Student: The target is a cytosine methyltransferase from an Acidobacteriota bacterium: MSHIFNRKRTEKQRKELRNSGTAAEAMLWKHLQRRQILGKKFRRQEGIGPYIVDFYCPECRVIVELDGAPHFEADEQEYDAERTNYLEELGMKVIRFENRTLYEDTERVLETIKQELRGRERR

The starting binder is a nanobody, numbered sequentially along its chain: EVQLVESGGGLVQPGGSLRLSCAASGRTSNILTMAWYRQAPGKGRELVAGIYKSGKTGYADSVKGRFTISRDNAKNTLYLQMNSLRPEDTAVYYCAASRRYLMRRQFYNEDYYKYWGQGTLVTVSS

Where do they meet?

Tutor: The site spans target loop residue P50, strand residues Y51 and I52, and a helix carrying D75, E76, Y79 and D80, so it mixes nonpolar and acidic surfaces. The binder's CDR3 makes most of the contacts, and its CDR2 lies against the helix. All structures and binding changes here are computed, not measured in a lab.

Student: In the first round, true or false: K56M, Q106V and Y108I would cost the binder some predicted binding.

Tutor: True, a great deal. Originally, binder K56 rests against target D75 and Y79, Q106 hydrogen-bonds to the target's I52 backbone, and Y108 covers target P70 and F72. The variant cannot be placed reliably, and no single substitution can be blamed. The start remains our working design.

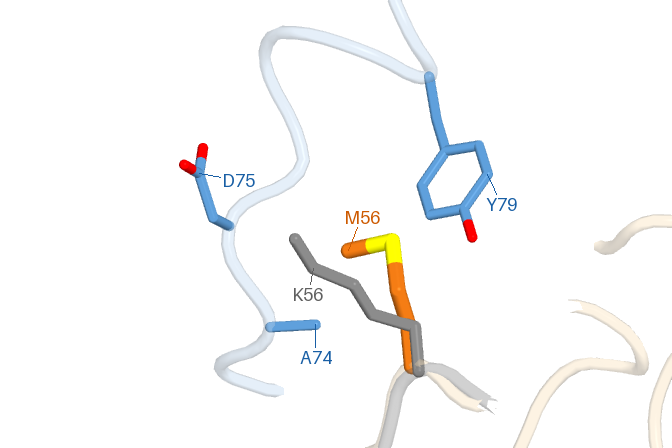
K56M is laid onto the earlier pose near target D75 and Y79, with the old side chain gray, the new one orange and target residues blue. The close-ups each come from a single predicted structure, whose polar contacts are dashed; the discussion ignores those that don't recur across predictions.

Student: Do Y101V, Q106S and F107M raise, lower or preserve predicted binding?

Tutor: They lower it sharply and are dropped. Binder Y101 normally lies against target P50 and Y51, Q106 bonds to the target's I52 backbone, and F107 meets target F72. Losing two rings may matter, but the new pose is too uncertain to tell.

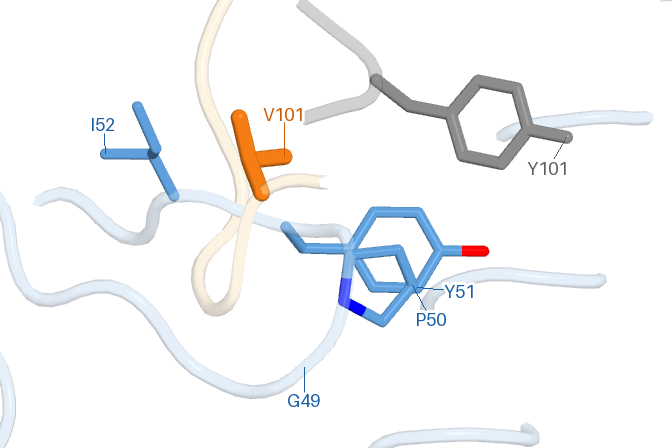
Y101V is laid onto the earlier pose beside target P50 and Y51.

Student: Up, down or flat: where does Y112L send predicted binding?

Tutor: Up, so it enters the working design. Leucine gives up tyrosine's hydrogen bond to target Q45 but still touches Q45 and I52, while binder M103 gains contact with target Y51. Nonpolar contact seems sufficient here.

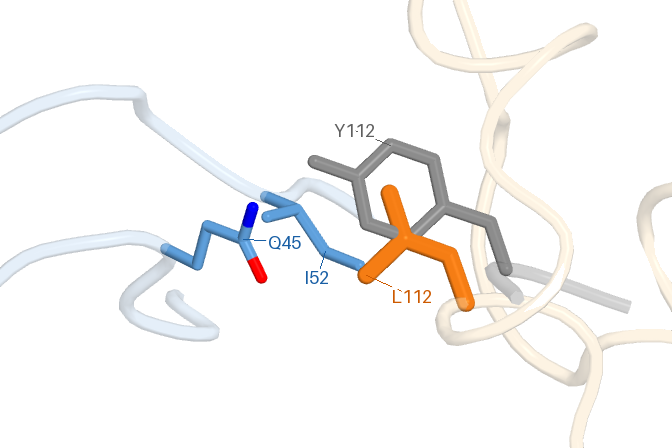
Y112L is shown with target Q45 and I52.

Student: True or false: K56R is expected to weaken binding.

Tutor: False; it stays about level, and lysine remains. In the working design, K56 forms salt bridges with target D75 and E78. Arginine keeps the E78 bridge and hydrogen-bonds to D75's backbone, apparently an even trade.

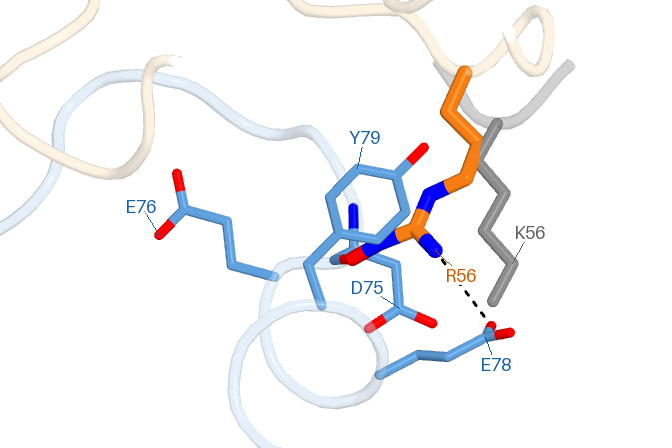
K56R is shown with target D75, E78 and Y79.

Student: Would Y52T, Y101P and M103S raise, lower or preserve modelled binding?

Tutor: Lower it greatly, so none is kept. Binder Y52 had touched target Y79, and M103 target Y51, Y79, D80 and R83. Binder Y101 had paired backbones with target P50, which proline, lacking an amide hydrogen, might prevent. Without a dependable pose, that is conjecture.

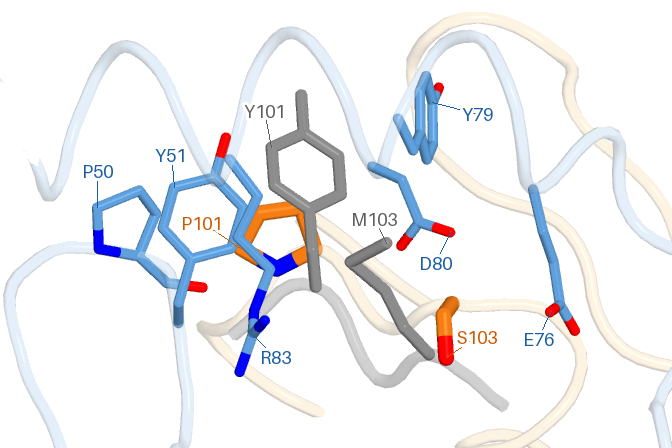
M103S and Y101P are laid onto the earlier pose near target P50, Y51, Y79 and D80.

Student: With R100K and Y101V, is predicted binding up, down or flat?

Tutor: Up, and both are carried forward. Binder K100 keeps the hydrogen bond to the target's G49 backbone and contact with P50 and I52, losing G47. Valine retains the backbone bond to target P50 but trades packing against P50 for Y79. Binder Y52 and Y108 gain hydrogen bonds to target E76 and H71, respectively, which may help. Neither substitution can be credited alone.

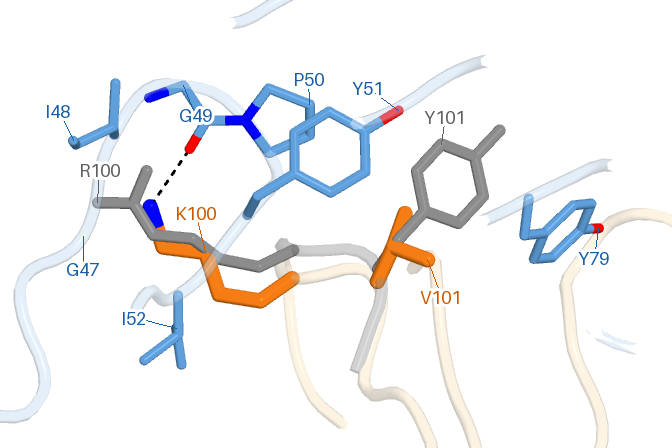
R100K and Y101V are shown with target G49, P50, Y51, I52 and Y79.

Student: True or false: K56S would cost some predicted binding.

Tutor: False; it is roughly retained. Serine loses the salt bridge to target E78 and only grazes D75 and Y79, suggesting that bridge contributes little in this pose. The working design keeps lysine.

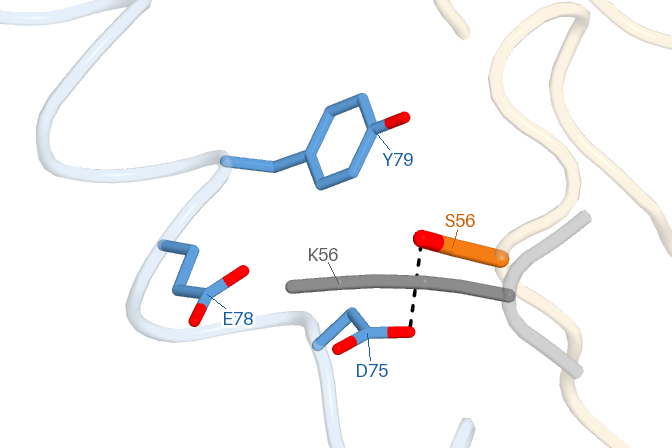
K56S is shown with target D75, E78 and Y79.

Student: Do Y52T, K56R and V101Y raise, lower or preserve computed binding?

Tutor: They raise it greatly, and all join the working design. The pose shifts. Binder T52 has no steady contact where tyrosine met target E76 and Y79, and R56 leaves target E78 to form a salt bridge with E76 and lean on Y79. Binder Y101 adds packing against target P50, the backbones of Y101 and M103 hydrogen-bond to target Y79, and R104 gains a bridge to target D75.

Some contacts go, including binder L47's with target F72. Perhaps the smaller threonine makes room for arginine, but this round does not separate their effects.

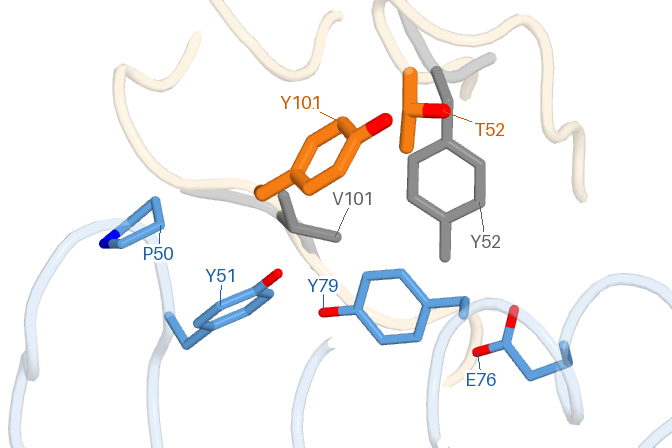
V101Y and Y52T are shown with target P50, Y51, E76 and Y79.

Student: Up, down or flat: what is the prediction for R105W?

Tutor: Far down, so arginine stays. Its salt bridge with target D54 disappears, and tryptophan settles against target H71 in a shifted pose. A neutral ring apparently cannot replace that charge pair.

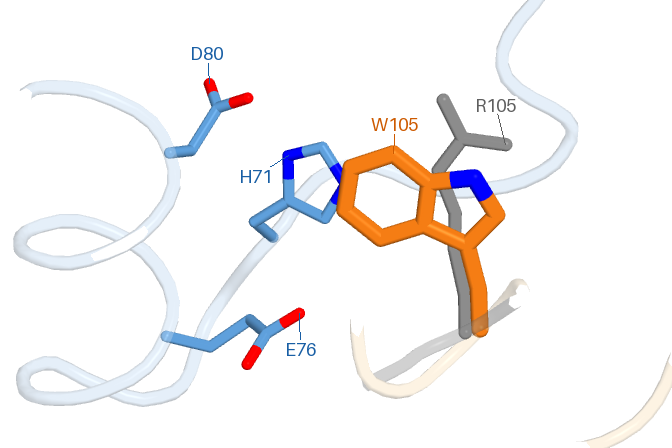
R105W is shown near target H71, E76 and D80, with the old binder laid onto the new pose.

Student: True or false: K100Y, M103S and R104S would reduce modelled binding.

Tutor: True, and they are set aside. As the pose shifts, binder Y100 adds contact with target G47 and Y51 but loses the G49 bond. Binder S103 preserves methionine's contacts with target Y79. Binder S104 hydrogen-bonds to target E76 but loses the salt bridges to D75 and E76, a plausible source of the decline.

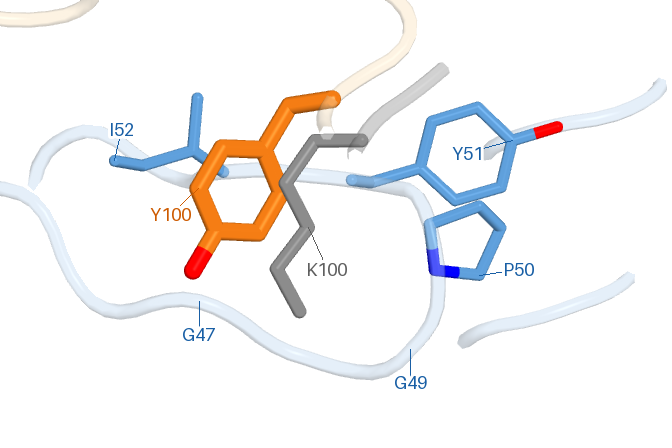
K100Y is shown with target G47, P50, Y51 and I52.

Student: Are L102Y and R105K expected to raise, lower or preserve binding?

Tutor: Lower it steeply; neither is kept. Binder position 102 only brushes the target either way. Lysine pairs with target E25 instead of D54, the pose moves, and the binder's backbone bonds to target Y79 vanish. Positive charge alone may be insufficient at 105, though L102Y could share the blame.

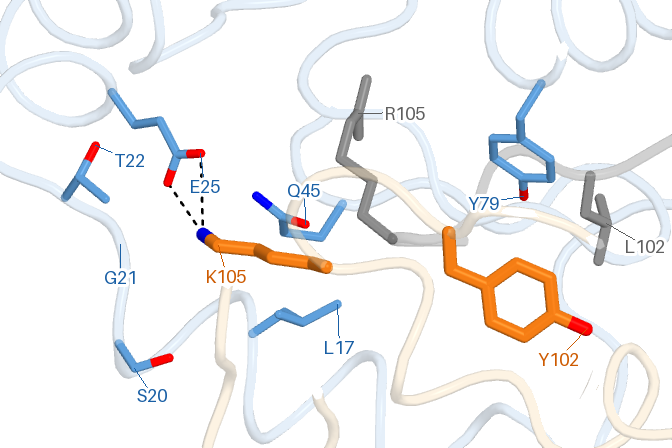
R105K and L102Y are shown with target E25, Q45 and Y79.

Student: For R56S with L102Y, is predicted binding up, down or flat?

Tutor: Far down, leaving the working design unchanged. Serine cannot reproduce arginine's salt bridge with target E76, and tyrosine adds bulk where leucine skimmed target I52 and Y79. No trustworthy pose emerges to show which matters.

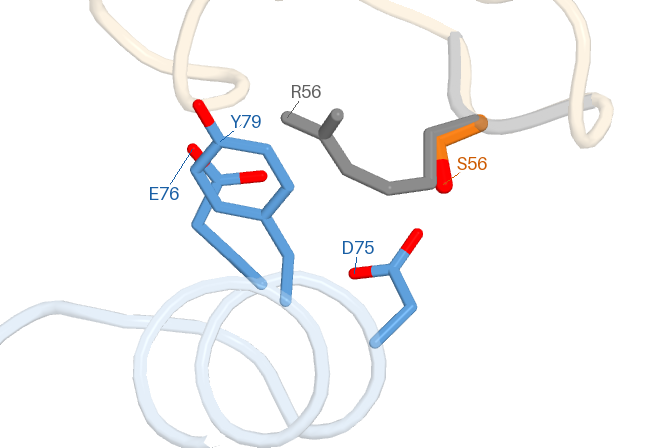
R56S is laid onto the earlier pose near target D75, E76 and Y79.

Student: True or false: K100F, M103S and L112F would sacrifice predicted binding.

Tutor: False; it holds about steady, and they are not adopted. In a shifted pose, binder F100 exchanges the bond to target G49 for contact with G47 and Y51, S103 still holds target Y79, and F112 touches target Q45 as well as I52. Added packing may offset the lost bond.

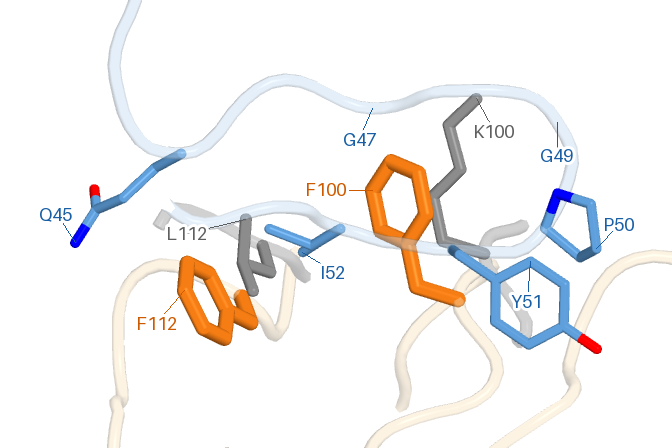
K100F and L112F are shown with target Q45, P50, Y51 and I52.

Student: Do L32S and M103E raise, lower or preserve computed binding?

Tutor: They lower it severely and are dropped. Binder L32 had hardly reached target P50, while M103 sat against target Y79. Glutamate could be repelled by the acidic helix, but the variant's placement is uncertain and L32S is not tested alone.

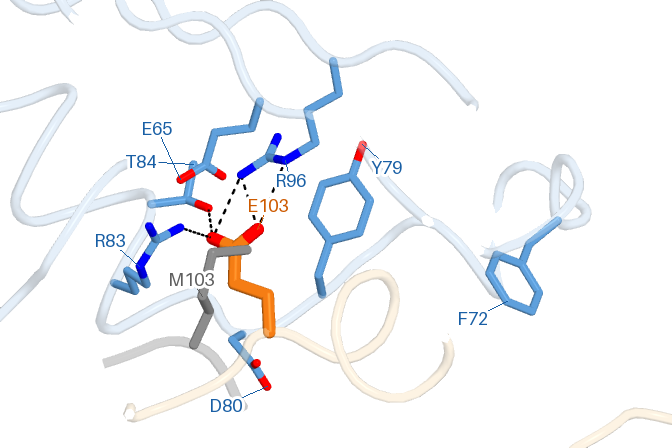
M103E is shown with target E65, Y79, D80 and R83.

Student: Up, down or flat: how does Y101V alone affect predicted binding now?

Tutor: Far down, so tyrosine stays. Valine keeps the backbone bond to target P50 but no longer packs against it. The pose shifts, breaking the bridges from binder R56 to target E76 and from binder R104 to target D75. Valine was part of an improvement earlier, so either its effect depends on its neighbours or R100K masked a cost.

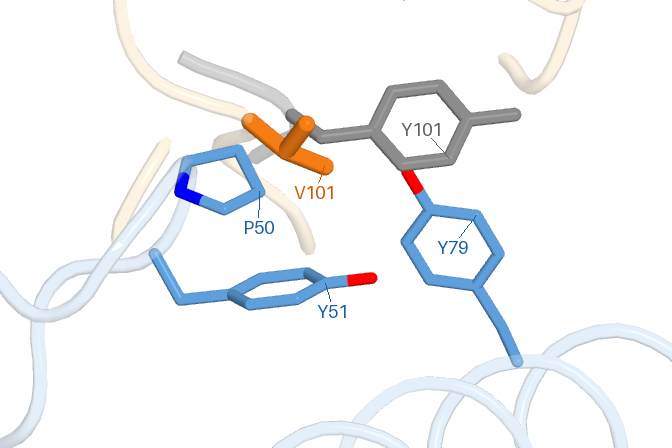
Y101V is shown with target P50, Y51 and Y79.

Student: True or false: R104S alone would weaken modelled binding.

Tutor: True, by a wide margin, and arginine is retained. Serine touches target F72 and hydrogen-bonds to E76, but the salt bridges to D75 and E76 go. The pose shifts, and binder M103 loses its backbone bond to target Y79. The helix seems to favor a long, positive side chain here.

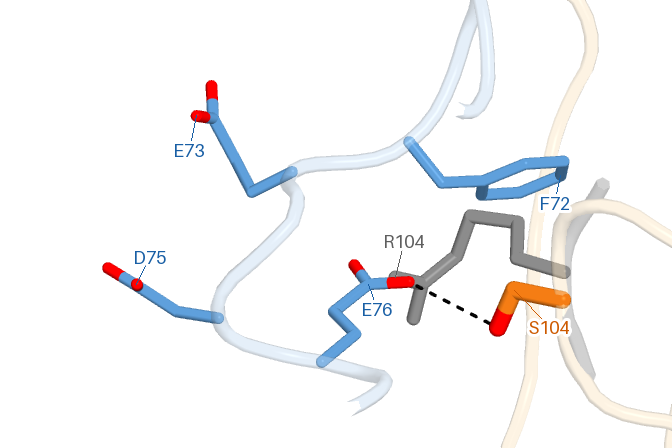
R104S is shown with target F72, D75 and E76.

Student: Would R56H and D111Q raise, lower or preserve predicted binding?

Tutor: Lower it, so neither is kept. Histidine contacts target D75, E76 and Y79 in a shifted pose, but a hydrogen bond replaces the E76 salt bridge. Binder D111 had only grazed target R9, and glutamine makes no lasting contact. Histidine's mostly neutral ring may explain the loss, though the pair is not separated.

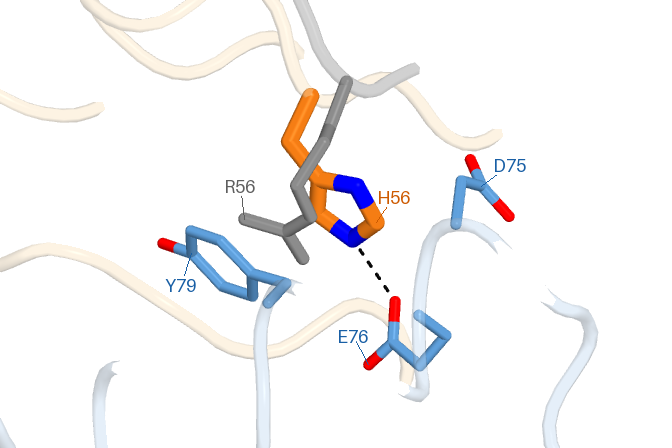
R56H is shown with target D75, E76 and Y79.

Student: Which design ranks highest overall?

Tutor: The one carrying Y52T, K56R, R100K and Y112L, which has a confidently modelled interface and is predicted to bind far better than the start: EVQLVESGGGLVQPGGSLRLSCAASGRTSNILTMAWYRQAPGKGRELVAGITKSGRTGYADSVKGRFTISRDNAKNTLYLQMNSLRPEDTAVYYCAASRKYLMRRQFYNEDLYKYWGQGTLVTVSS

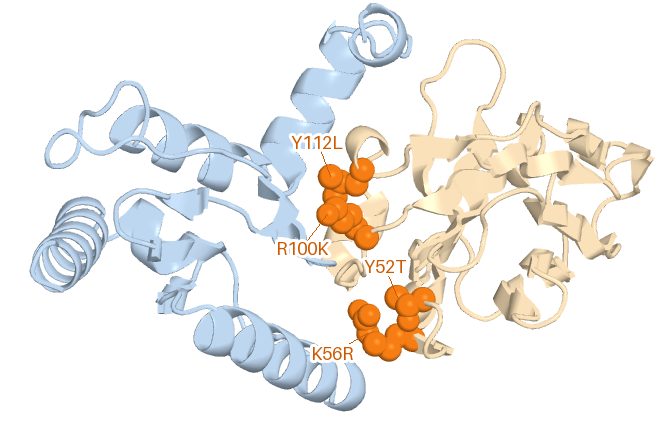
The whole complex shows the target in pale blue and the binder in pale orange, with Y52T, K56R, R100K and Y112L as orange spheres.

Student: So what does this target want from a binder?

Tutor: The predictions favor arginines facing its acidic residues: binder R104 at target D75 and E76, binder R105 at target D54, and binder R56 at target E76. Single substitutions support the first two, while R56 features in a gain only alongside T52 and Y101.

They also favor tyrosine at binder 101 in this pose, against target P50, Y51 and Y79, and leucine over tyrosine at binder 112, against target I52. Binder K100 and Q106 hydrogen-bond to the target's backbone, and the backbone at binder 103 holds target Y79. There is some latitude, since phenylalanines at binder 100 and 112 with serine at 103 are tolerated together.

The predictions argue against removing the charge at binder 104 or 105, or shrinking 101 to valine in this setting. More tentatively, because these come only in combinations, avoid proline at 101, tyrosine at 102, glutamate at 103 and replacements for Q106.